Editing an antibody Fv against LYR motif-containing protein 5

The target was LYR motif-containing protein 5 from Wallemia ichthyophaga, whose residues carry no prefix: MTNQNQRHAAIRLYKELHRIGRDYPNPRYEFHHKLRGMFENPQQISDKLKFLEYIKKETLSLISLAKYREMKRRYGSS

The starting Fv had heavy (H:) and light (L:) chains, each numbered sequentially: VH: QVQLQQPGAEVVKPGASVRLSCKASGYTFTGYFMNWVKQRPGQGLEWIGNILPQLDAVNHNEKFKSKATLTADTSSSTAYMQLSSLTSDDSAVYYCARTSGPFFEDQYWGQGTTLTVSS VL: DVQMTQSPASLSVSVGETVTITCRASENVGLAVAWYQQKQGKSPQLLVYAAFMLAAGVPSRFSGSGSGTQYSLKINSLQSEDFGSYYCQHRRLPSGTFGSGTKLEIK

Co-folded model of the target and the binder:
């Protein structure tokens, strides 16, 4: 994958993460502010892309855990 | 301002159990993992396990699975670790530590509880 | 369980030297690696997260690198306040395991 292709993928993932972050279960964490700060740090584009992919995986996992917990509280207690 | 408050010291007899506490303030307690870490005198850090209070989800280092029981009281924002069947090997400093979300940059540690198991 | 193999166990070095501490994970942990500094009698302090990101307030003479199973912490131009113990940790949710530590002492 070329350096230009990696830049485009990083921008797409950054935008996707802003959308995903709307569902982050703790608004006081300031997800969008942290994401912007990370993205604006100088670093190689390949490392930035790996970091964005990692953050996506972890963020979706936390959102899923929060949704599962809410569903269990609402419908189940066994 | 995030704070994790732990008692400074506990002295207990061999064979007993003890419940160590970690009272959290300054953040949404239920939304973050609370970790427990052991450090024997002059030794390194050992991860015991963690709990995500929002989900009552507990994960252990296998070494500590039968030794440590992790719980949380969301009404008091307090995490607990019960250590059972205490021996001198359990004498250590025990830290609680809250880790940040997916970016990892916001970490907070308690000051540690020094547990002495002594006859 | 993922194991973290940290080396060296100790270093005796002088102020102004450059130090590298390494960790090897027993499996690919991606960027889920953190580095900590612990001063004697104090709680550990986060230095590096996500393998290469400096925590807030950490001097730029510290840097982290690595991917897959091999990770390093580098301290350029060692200062007197840098002596203490250093630990790597994998933090692949939901768990975390520490390396055995590196004691950094004045030569």
């Amino acid at each position: 994958m070329t350096n230009q292709n990696q830049r485009h993928a990083a921008i797409r993932l950054y935008k996707e993460l802003h959308r995903i972050g709307r569902d982050y279960p703790n608004p006081r964490y300031e997800f969008h502010h942290k994401l912007r700060g990370m993205f604006e740090n100088p670093q190689q584009i390949s490392d930035k892309l790996k970091f964005l992919e990692y953050i996506k995986k972890e963020t979706l996992s936390l959102i899923s855990l929060a949704k599962y917990r809410e569903m269990k509280r609402r419908y189940g207690s066994s | 301002q995030v704070q994790l408050q732990q008692p400074g010291a506990e002295v207990v007899k061999p064979g007993a159990s003890v419940r160590l506490s970690c009272k959290a303030s300054g953040y949404t307690f239920t939304g973050y993992f609370m970790n427990w870490v052991k450090q024997r005198p002059g030794q390194g850090l050992e991860w015991i396990g963690n709990i995500l209070p929002q989900l009552d989800a507990v994960n252990h280092n296998e070494k500590f699975k039968s030794k440590a029981t992790l719980t949380a009281d969301t009404s008091s924002s307090t995490a607990y670790m019960q250590l059972s069947s205490l021996t001198s090997d359990d004498s250590a400093v025990y830290y609680c530590a809250r880790t940040s979300g997916p970016f990892f940059e916001d970490q907070y540690w308690g000051q540690g509880t020094t547990l002495t198991v002594s006859s | 369980d993922v194991q973290m193999t940290q080396s060296p166990a100790s270093l005796s070095v002088s102020v102004g030297e450059t130090v590298t501490i390494t960790c090897r994970a027993s499996e690919n942990v991606g960027l889920a690696v953190a580095w900590y500094q612990q001063k004697q009698g104090k709680s550990p302090q986060l230095l590096v997260y996500a393998a290469f990101m400096l925590a807030a307030g950490v001097p730029s003479r510290f840097s982290g690198s690595g991917s897959g199973t091999q990770y390093s912490l580098k301290i350029n131009s060692l200062q007197s306040e840098d002596f203490g113990s250093y630990y790597c940790q994998h933090r692949r949710l939901p768990s975390g395991t520490f390396g055995s530590g590196t004691k950094l002492e004045i030569k």

All structures and binding effects below were computed rather than measured, and should be read as predictions.

The starting Fv served as the template for H:G101F, L:Y49N and L:F52W. H:G101 grazed Y24, Y29 and L62, L:Y49 had no stable partner, and L:F52 rested on Q43. Relative to the template, predicted affinity was neither raised nor lowered, so the edits were dropped. In a shifted pose, H:F101 formed backbone hydrogen bonds with Y24 and Y29 and met E58 and L62, while L:W52 added D47. These extra contacts brought no evident benefit.

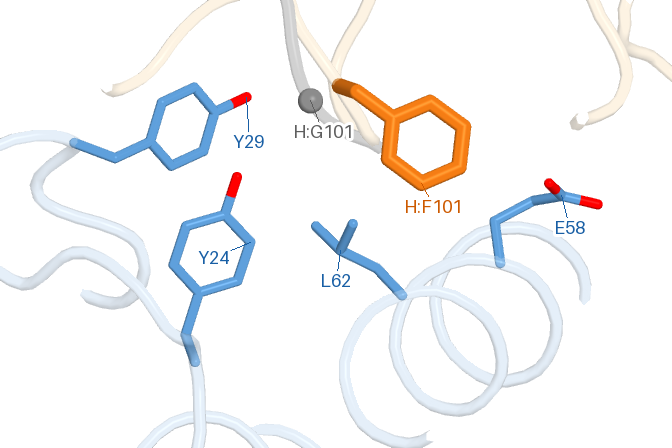
H:G101F is shown with the old side chain gray, the new one orange, and target residues Y24, Y29, E58 and L62 blue. Dashes in these pictures mark polar contacts in a single prediction; the text follows the consensus of the predictions, so the two can differ.

The next variant paired H:F103W with L:A50K. H:F103 had a backbone hydrogen bond to Y29 and nestled among Y29, F31, K34, L35, F51 and I55, while L:A50 touched F51. Compared with the template, the pair was predicted to reduce affinity. No reliable pose emerged, but either larger residue may have crowded this mostly hydrophobic patch.

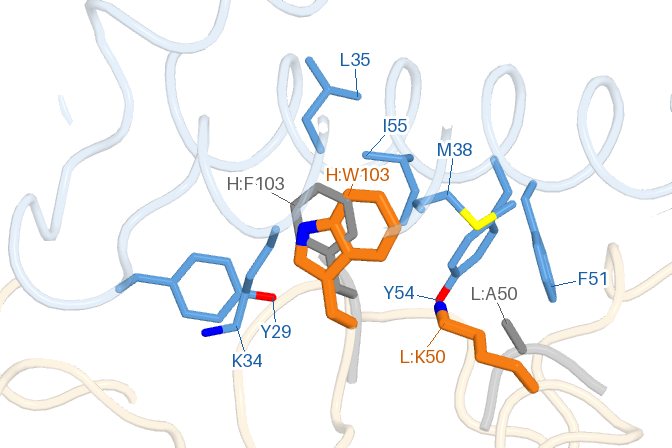
H:F103W and L:A50K are shown with target residues Y29, K34, L35, F51 and I55.

H:P102N and L:M53T replaced a proline lying against Y24, Y29, E58 and L62 and a methionine brushing M38 and N41. For this variant, computed affinity declined. The pose was uncertain, though losing proline's rigid, nonpolar ring may have loosened CDR-H3.

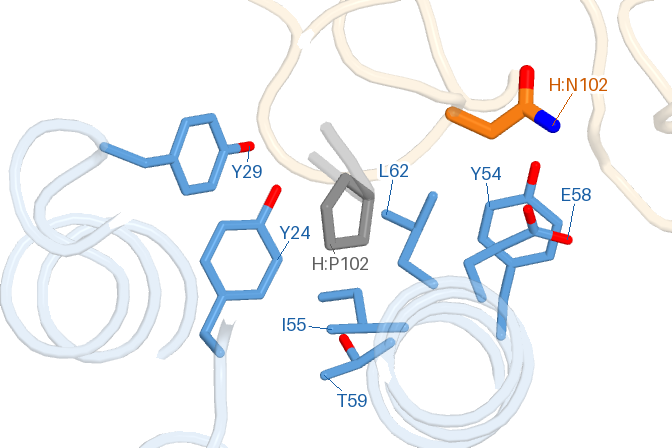
H:P102N is overlaid on the earlier pose, near target residues Y24, Y29, E58 and L62.

H:E105L, L:R91S and L:L93A came together. H:E105 formed a salt bridge with K34, L:R91 skimmed Y54, and L:L93 leaned on E58. By prediction, this variant might well bind about as tightly as the template, which was retained. H:L105 had no steady partner and H:F103 lost F51, while L:A93 gained a backbone hydrogen bond to E58. The salt bridge seemed dispensable, or its loss was offset.

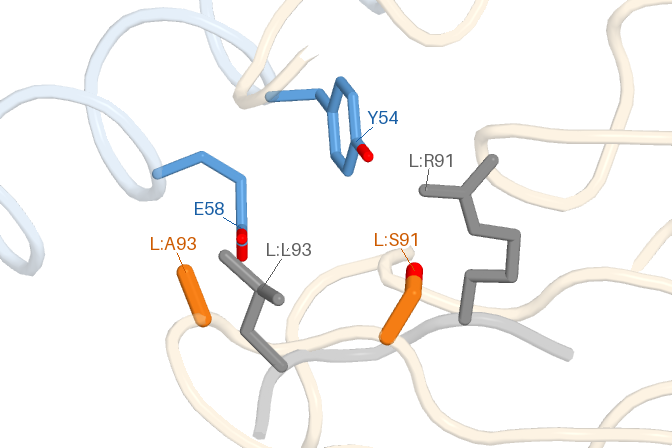
L:L93A and L:R91S are shown with target residues Y54 and E58.

Next came H:Q54K, H:L55I and H:F104P. H:Q54 grazed R69, H:L55 lay against L65 and R69, and H:F104 against Y54. The model suggested that affinity ended lower than before, and gave no dependable pose. Proline may have distorted CDR-H3 while removing an aromatic contact, but its effect was not isolated.

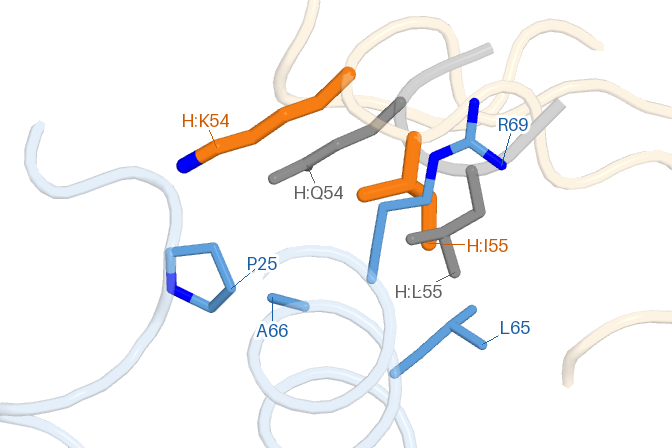
H:L55I and H:Q54K are shown with target residues P25, L65, A66 and R69.

Among the residues changed by H:Y32L, H:D106S and L:A32S, only H:Y32 reached the target, lightly, at N26 and Y29. Predicted affinity neither rose nor fell appreciably, and the template stayed. The pose shifted and L:S32 hydrogen-bonded to E58. F51 gained L:Y49 but lost H:F103 and L:L31, suggesting a roughly even exchange.

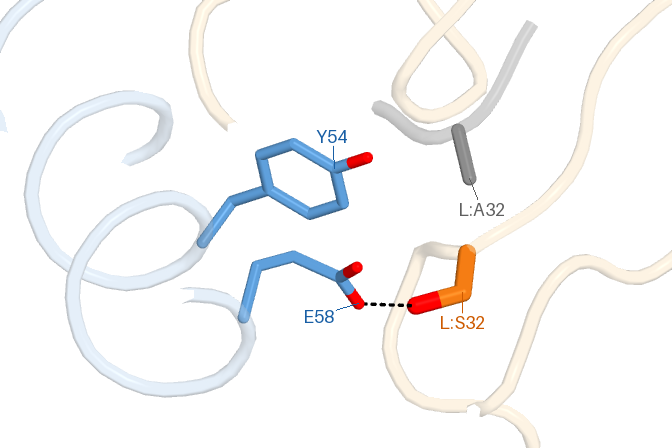
L:A32S is shown with target residues Y54 and E58.

H:Q54N, H:L55W and L:F52E altered the CDR-H2 pair beside L65 and R69 and the light-chain ring on Q43. Compared with the template, they were predicted to weaken binding. Without a trustworthy pose the cause remained open, although tryptophan may have been too bulky.

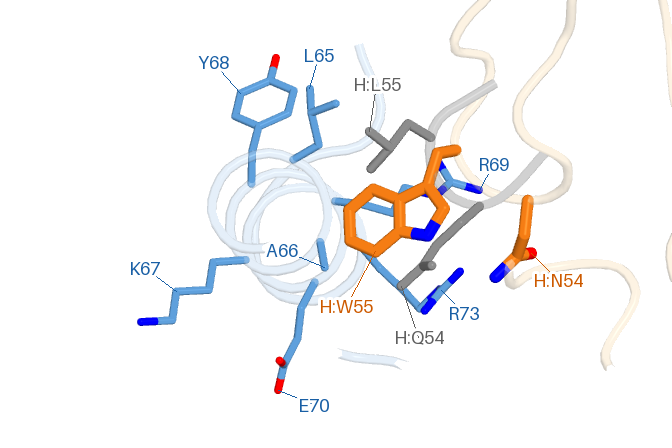
H:L55W and H:Q54N are overlaid on the earlier pose, near target residues L65, Y68 and R69.

H:F103E and L:A50L changed the ring seated among Y29, F31, L35 and their neighbors, and the alanine on F51. For this variant, modeled affinity fell steeply, and no pose was credible. Burying a carboxylate among hydrophobic residues would probably be costly, and leucine may have added crowding.

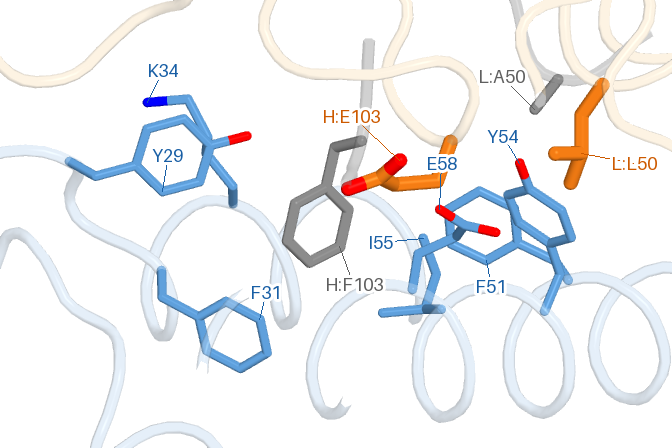
H:F103E and L:A50L are shown with target residues Y29, F31, K34, F51 and I55.

L:Y49Q and L:F52Y replaced a framework residue without a stable partner and the phenylalanine on Q43. The prediction was that this variant might well bind more tightly, and it became the template. As the pose shifted, L:Y52 settled on F51, which H:F103 and L:L31 left. H:T28 reached R28, H:Q54 reached N26 and H:F104 reached I55. L:Q49 made no lasting contact, so the gain may have reflected the overall repositioning.

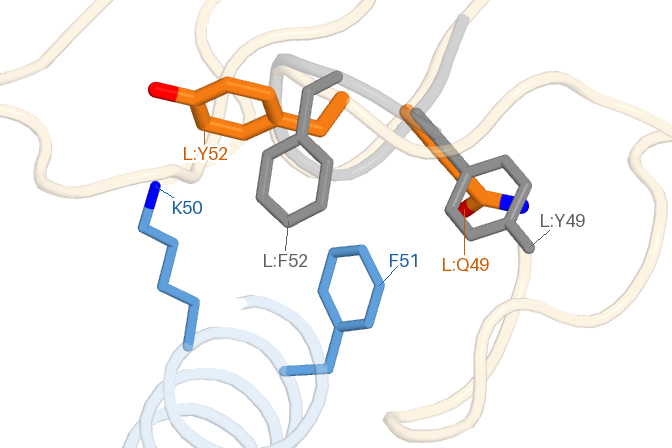
L:F52Y and L:Y49Q are shown near target residues K50 and F51, with the old binder overlaid on the new pose.

H:L55I and H:F104W accompanied the reversion L:Q49Y. H:L55 now touched P25 and A66, H:F104 touched F51, Y54 and I55, and L:Q49 was unengaged. The model suggested that these edits left affinity lower. In a different pose, H:W104 hydrogen-bonded to Y54 and E58, while H:I55 only grazed L65 and L:Y49 grazed K34. The polar bonds perhaps failed to repay the lost packing.

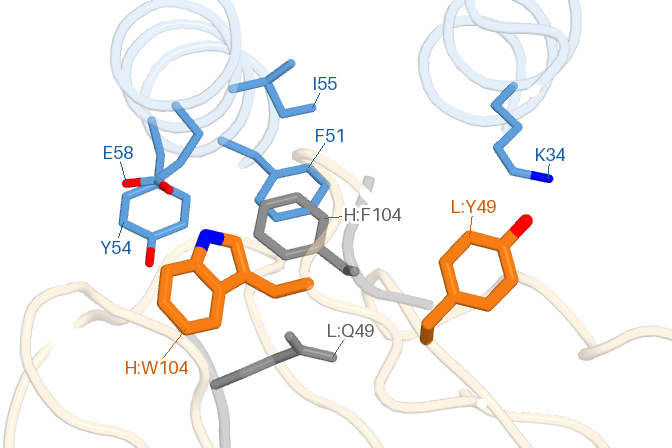
H:F104W and L:Q49Y are shown with target residues K34, F51, Y54, I55 and E58.

Consider H:F104W again, this time with H:L52Y and L:L93P. H:F104 lay on F51, Y54 and I55, H:L52 brushed L62, and L:L93 met E58. Predicted affinity was raised, and all three edits were carried forward. The pose shifted, H:Y52 pressed against L62, L:P93 covered Y54 and E58, and H:G31 and H:F103 gained backbone hydrogen bonds to N26 and Y29, respectively. H:W104 merely skimmed Y29, so the benefit plausibly arose elsewhere.

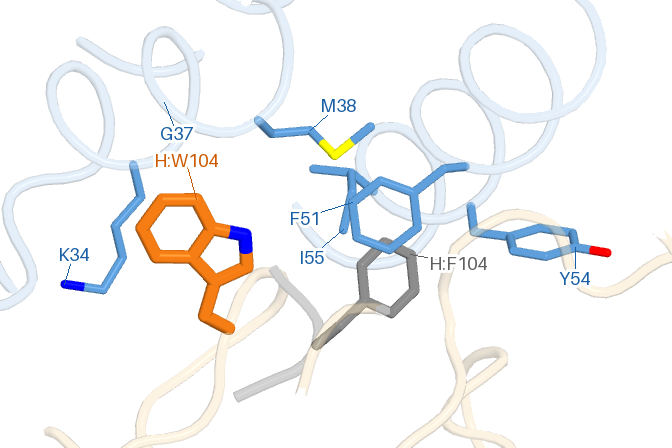
H:F104W is shown with target residues K34, M38, F51, Y54 and I55.

H:G101M and H:P102S changed a glycine grazing Y24 and Y29 and a proline packed against both tyrosines, I55 and E58. Compared with the template, they were predicted to reduce affinity greatly. No pose was dependable. Glycine and proline have unusual backbone preferences, so replacing both may have reshaped the loop.

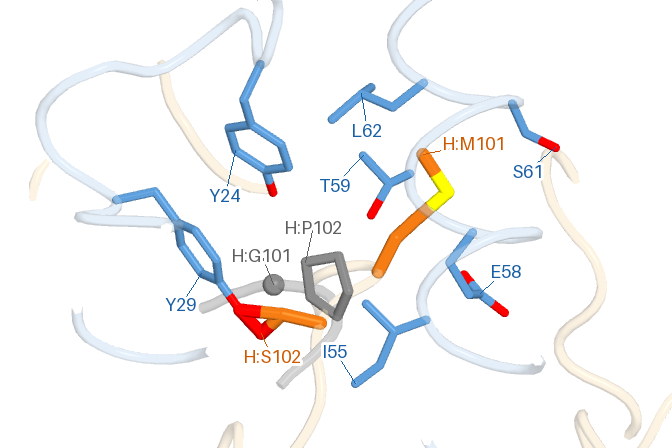
H:P102S and H:G101M are shown with target residues Y24, Y29, I55 and E58.

H:G31V, H:P102A and L:P93Y replaced the glycine bonded to N26, the same CDR-H3 proline, and the proline on Y54 and E58. For this variant, expected affinity declined. H:V31 met N26 and Y29, and L:Y93 moved to S61. H:A102 kept Y24 and made a backbone hydrogen bond to Y29, but lost I55 and E58. Thinner packing along that target helix was a likely cause.

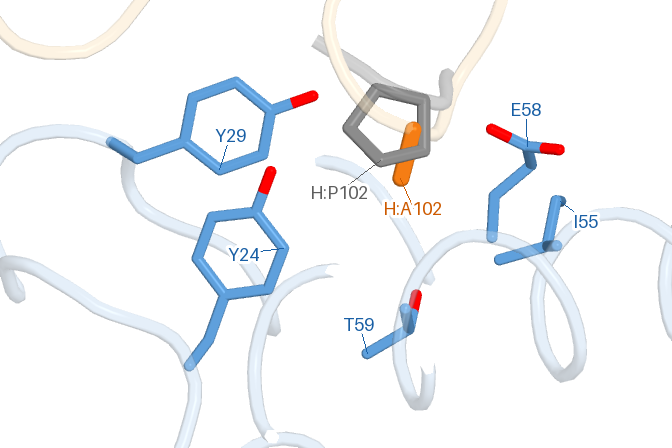
H:P102A is shown with target residues Y24, Y29, I55, E58 and T59.

H:S100A, L:Q49Y and L:Y52T followed. H:S100 touched Y29, L:Q49 lacked a partner, and L:Y52 lay against Q43 and hydrogen-bonded to it. As modeled, this variant might well bind more tightly than the template, which it replaced. H:A100 kept Y29, L:T52 kept the hydrogen bond, and L:Y49 remained unengaged. The benefit may have been indirect, since H:D106 gained a salt bridge with K34, L:L31 reached K48 and L:M53 reached N41, although H:F103 lost its bond to Y29.

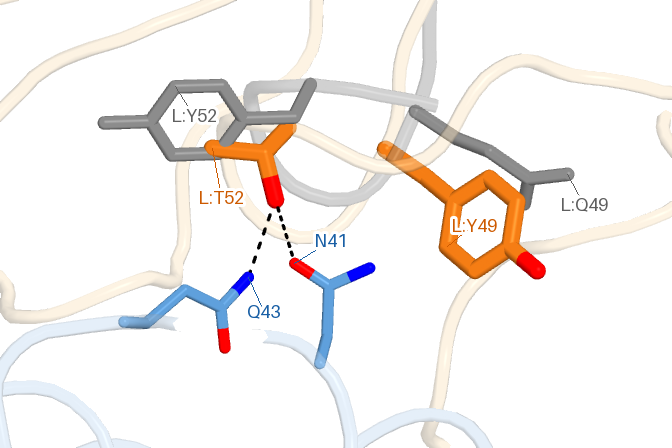
L:Y52T and L:Q49Y are shown with target residues N41 and Q43.

Another variant combined H:T28E, H:F33P and H:L55I. H:T28 brushed R28, H:F33 rested on L62, and H:L55 spanned L62, L65, A66 and R69. The model suggested higher affinity than before, and the edits entered the template. H:E28 packed against R69, H:P33 skimmed E58 and L62, and H:I55 kept only L65. New hydrogen bonds from H:Y32 to N26 and from H:Y52 to E58, with an acid near R69, may have outweighed the lost contacts.

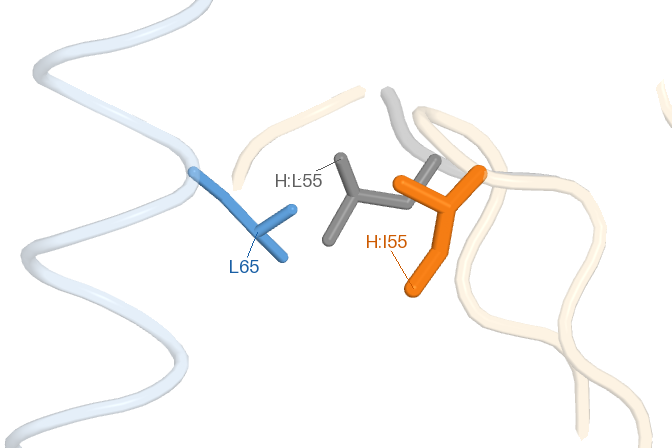
H:L55I is shown beside target residue L65, with the old binder overlaid on the new pose.

Consider H:Y32D, H:Q54G and L:R91M. H:Y32 hydrogen-bonded to N26, H:Q54 lay on L65 and Y68, and L:R91 had no stable partner. Relative to the template, predicted affinity was sharply lowered. H:D32 and H:G54 only grazed L65 and Y68, respectively, and L:M91 stayed unengaged. H:P102 lost E58 and T59, and H:F103 lost the bond to Y29 that it had regained, suggesting that the disturbance spread into CDR-H3.

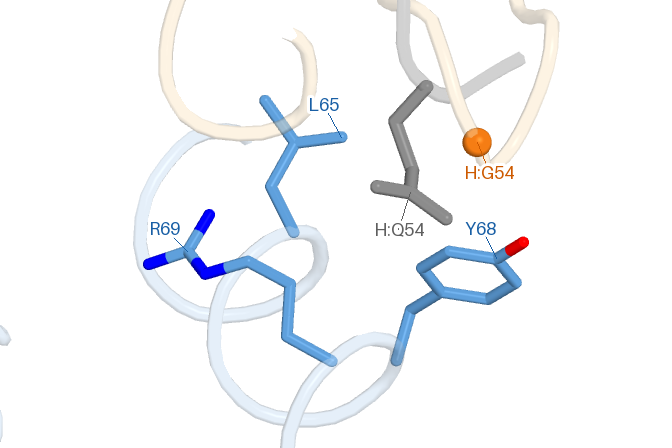
H:Q54G is shown with target residues L65, Y68 and R69.

H:Y32F, H:I55L and H:P102L replaced the tyrosine bonded to N26, the isoleucine on L65, and the proline among Y24, Y29, F31, E58, T59 and L62. Compared with the template, they were predicted to reduce affinity. H:F32, lacking a hydroxyl, lost N26, while H:L55 kept L65. H:L102 occupied much of the site of H:F103, which lost Y29 and F31 and met M38. Leucine apparently displaced a better-fitting ring.

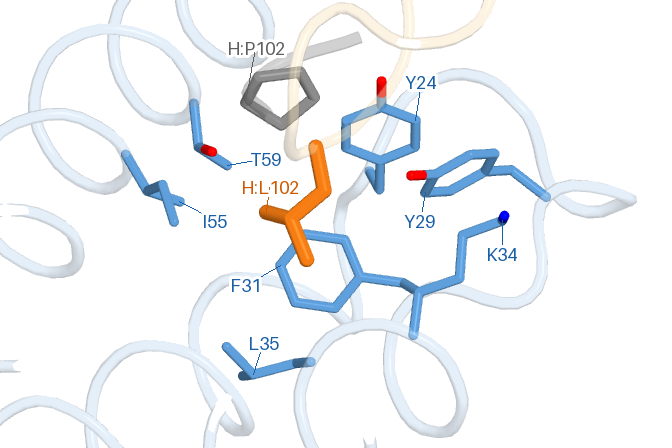
H:P102L is shown with target residues Y24, Y29, F31, K34, L35 and I55.

The best design overall carried H:T28E, H:F33P, H:L52Y, H:L55I, H:S100A, H:F104W, L:F52T and L:L93P. Its interface was modeled with confidence, and its predicted binding was far better than that of the start. Its sequence was: VH: QVQLQQPGAEVVKPGASVRLSCKASGYEFTGYPMNWVKQRPGQGLEWIGNIYPQIDAVNHNEKFKSKATLTADTSSSTAYMQLSSLTSDDSAVYYCARTAGPFWEDQYWGQGTTLTVSS VL: DVQMTQSPASLSVSVGETVTITCRASENVGLAVAWYQQKQGKSPQLLVYAATMLAAGVPSRFSGSGSGTQYSLKINSLQSEDFGSYYCQHRRPPSGTFGSGTKLEIK

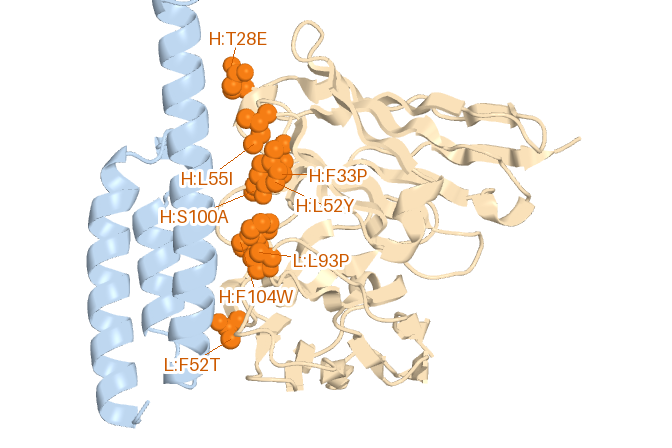
The final complex is shown with the target pale blue, the binder pale orange, and side chains differing from the start as orange spheres.

Against this target, the predictions favored an interface centered on CDR-H3, with proline at H:102 against Y24, Y29 and the E58 to L62 stretch of helix, and phenylalanine at H:103 among Y29, F31, K34, L35, F51 and I55. Around that core they favored tyrosines at H:32 and H:52 hydrogen-bonding to N26 and E58, tryptophan at H:104 against E58, glutamine at H:54 and an aliphatic residue at H:55 on L65, and the polar H:E28 and H:T30 beside R69. In the light chain, the preferred design covered F51 with nonpolar L:L31 and small L:A32 and L:A50, set L:P93 on Y54 and L:M53 on M38, and offered polar L:T52 to N41 and Q43.

The predictions disfavored variants that replaced H:P102 or H:Q54, put charge or extra bulk at H:103, enlarged L:A50, or removed H:Y32 once it had bonded to N26. Because every variant combined edits, these preferences were inferences from combinations, and both H:F104W and H:L55I appeared in predicted gains and losses alike, depending on the edits around them.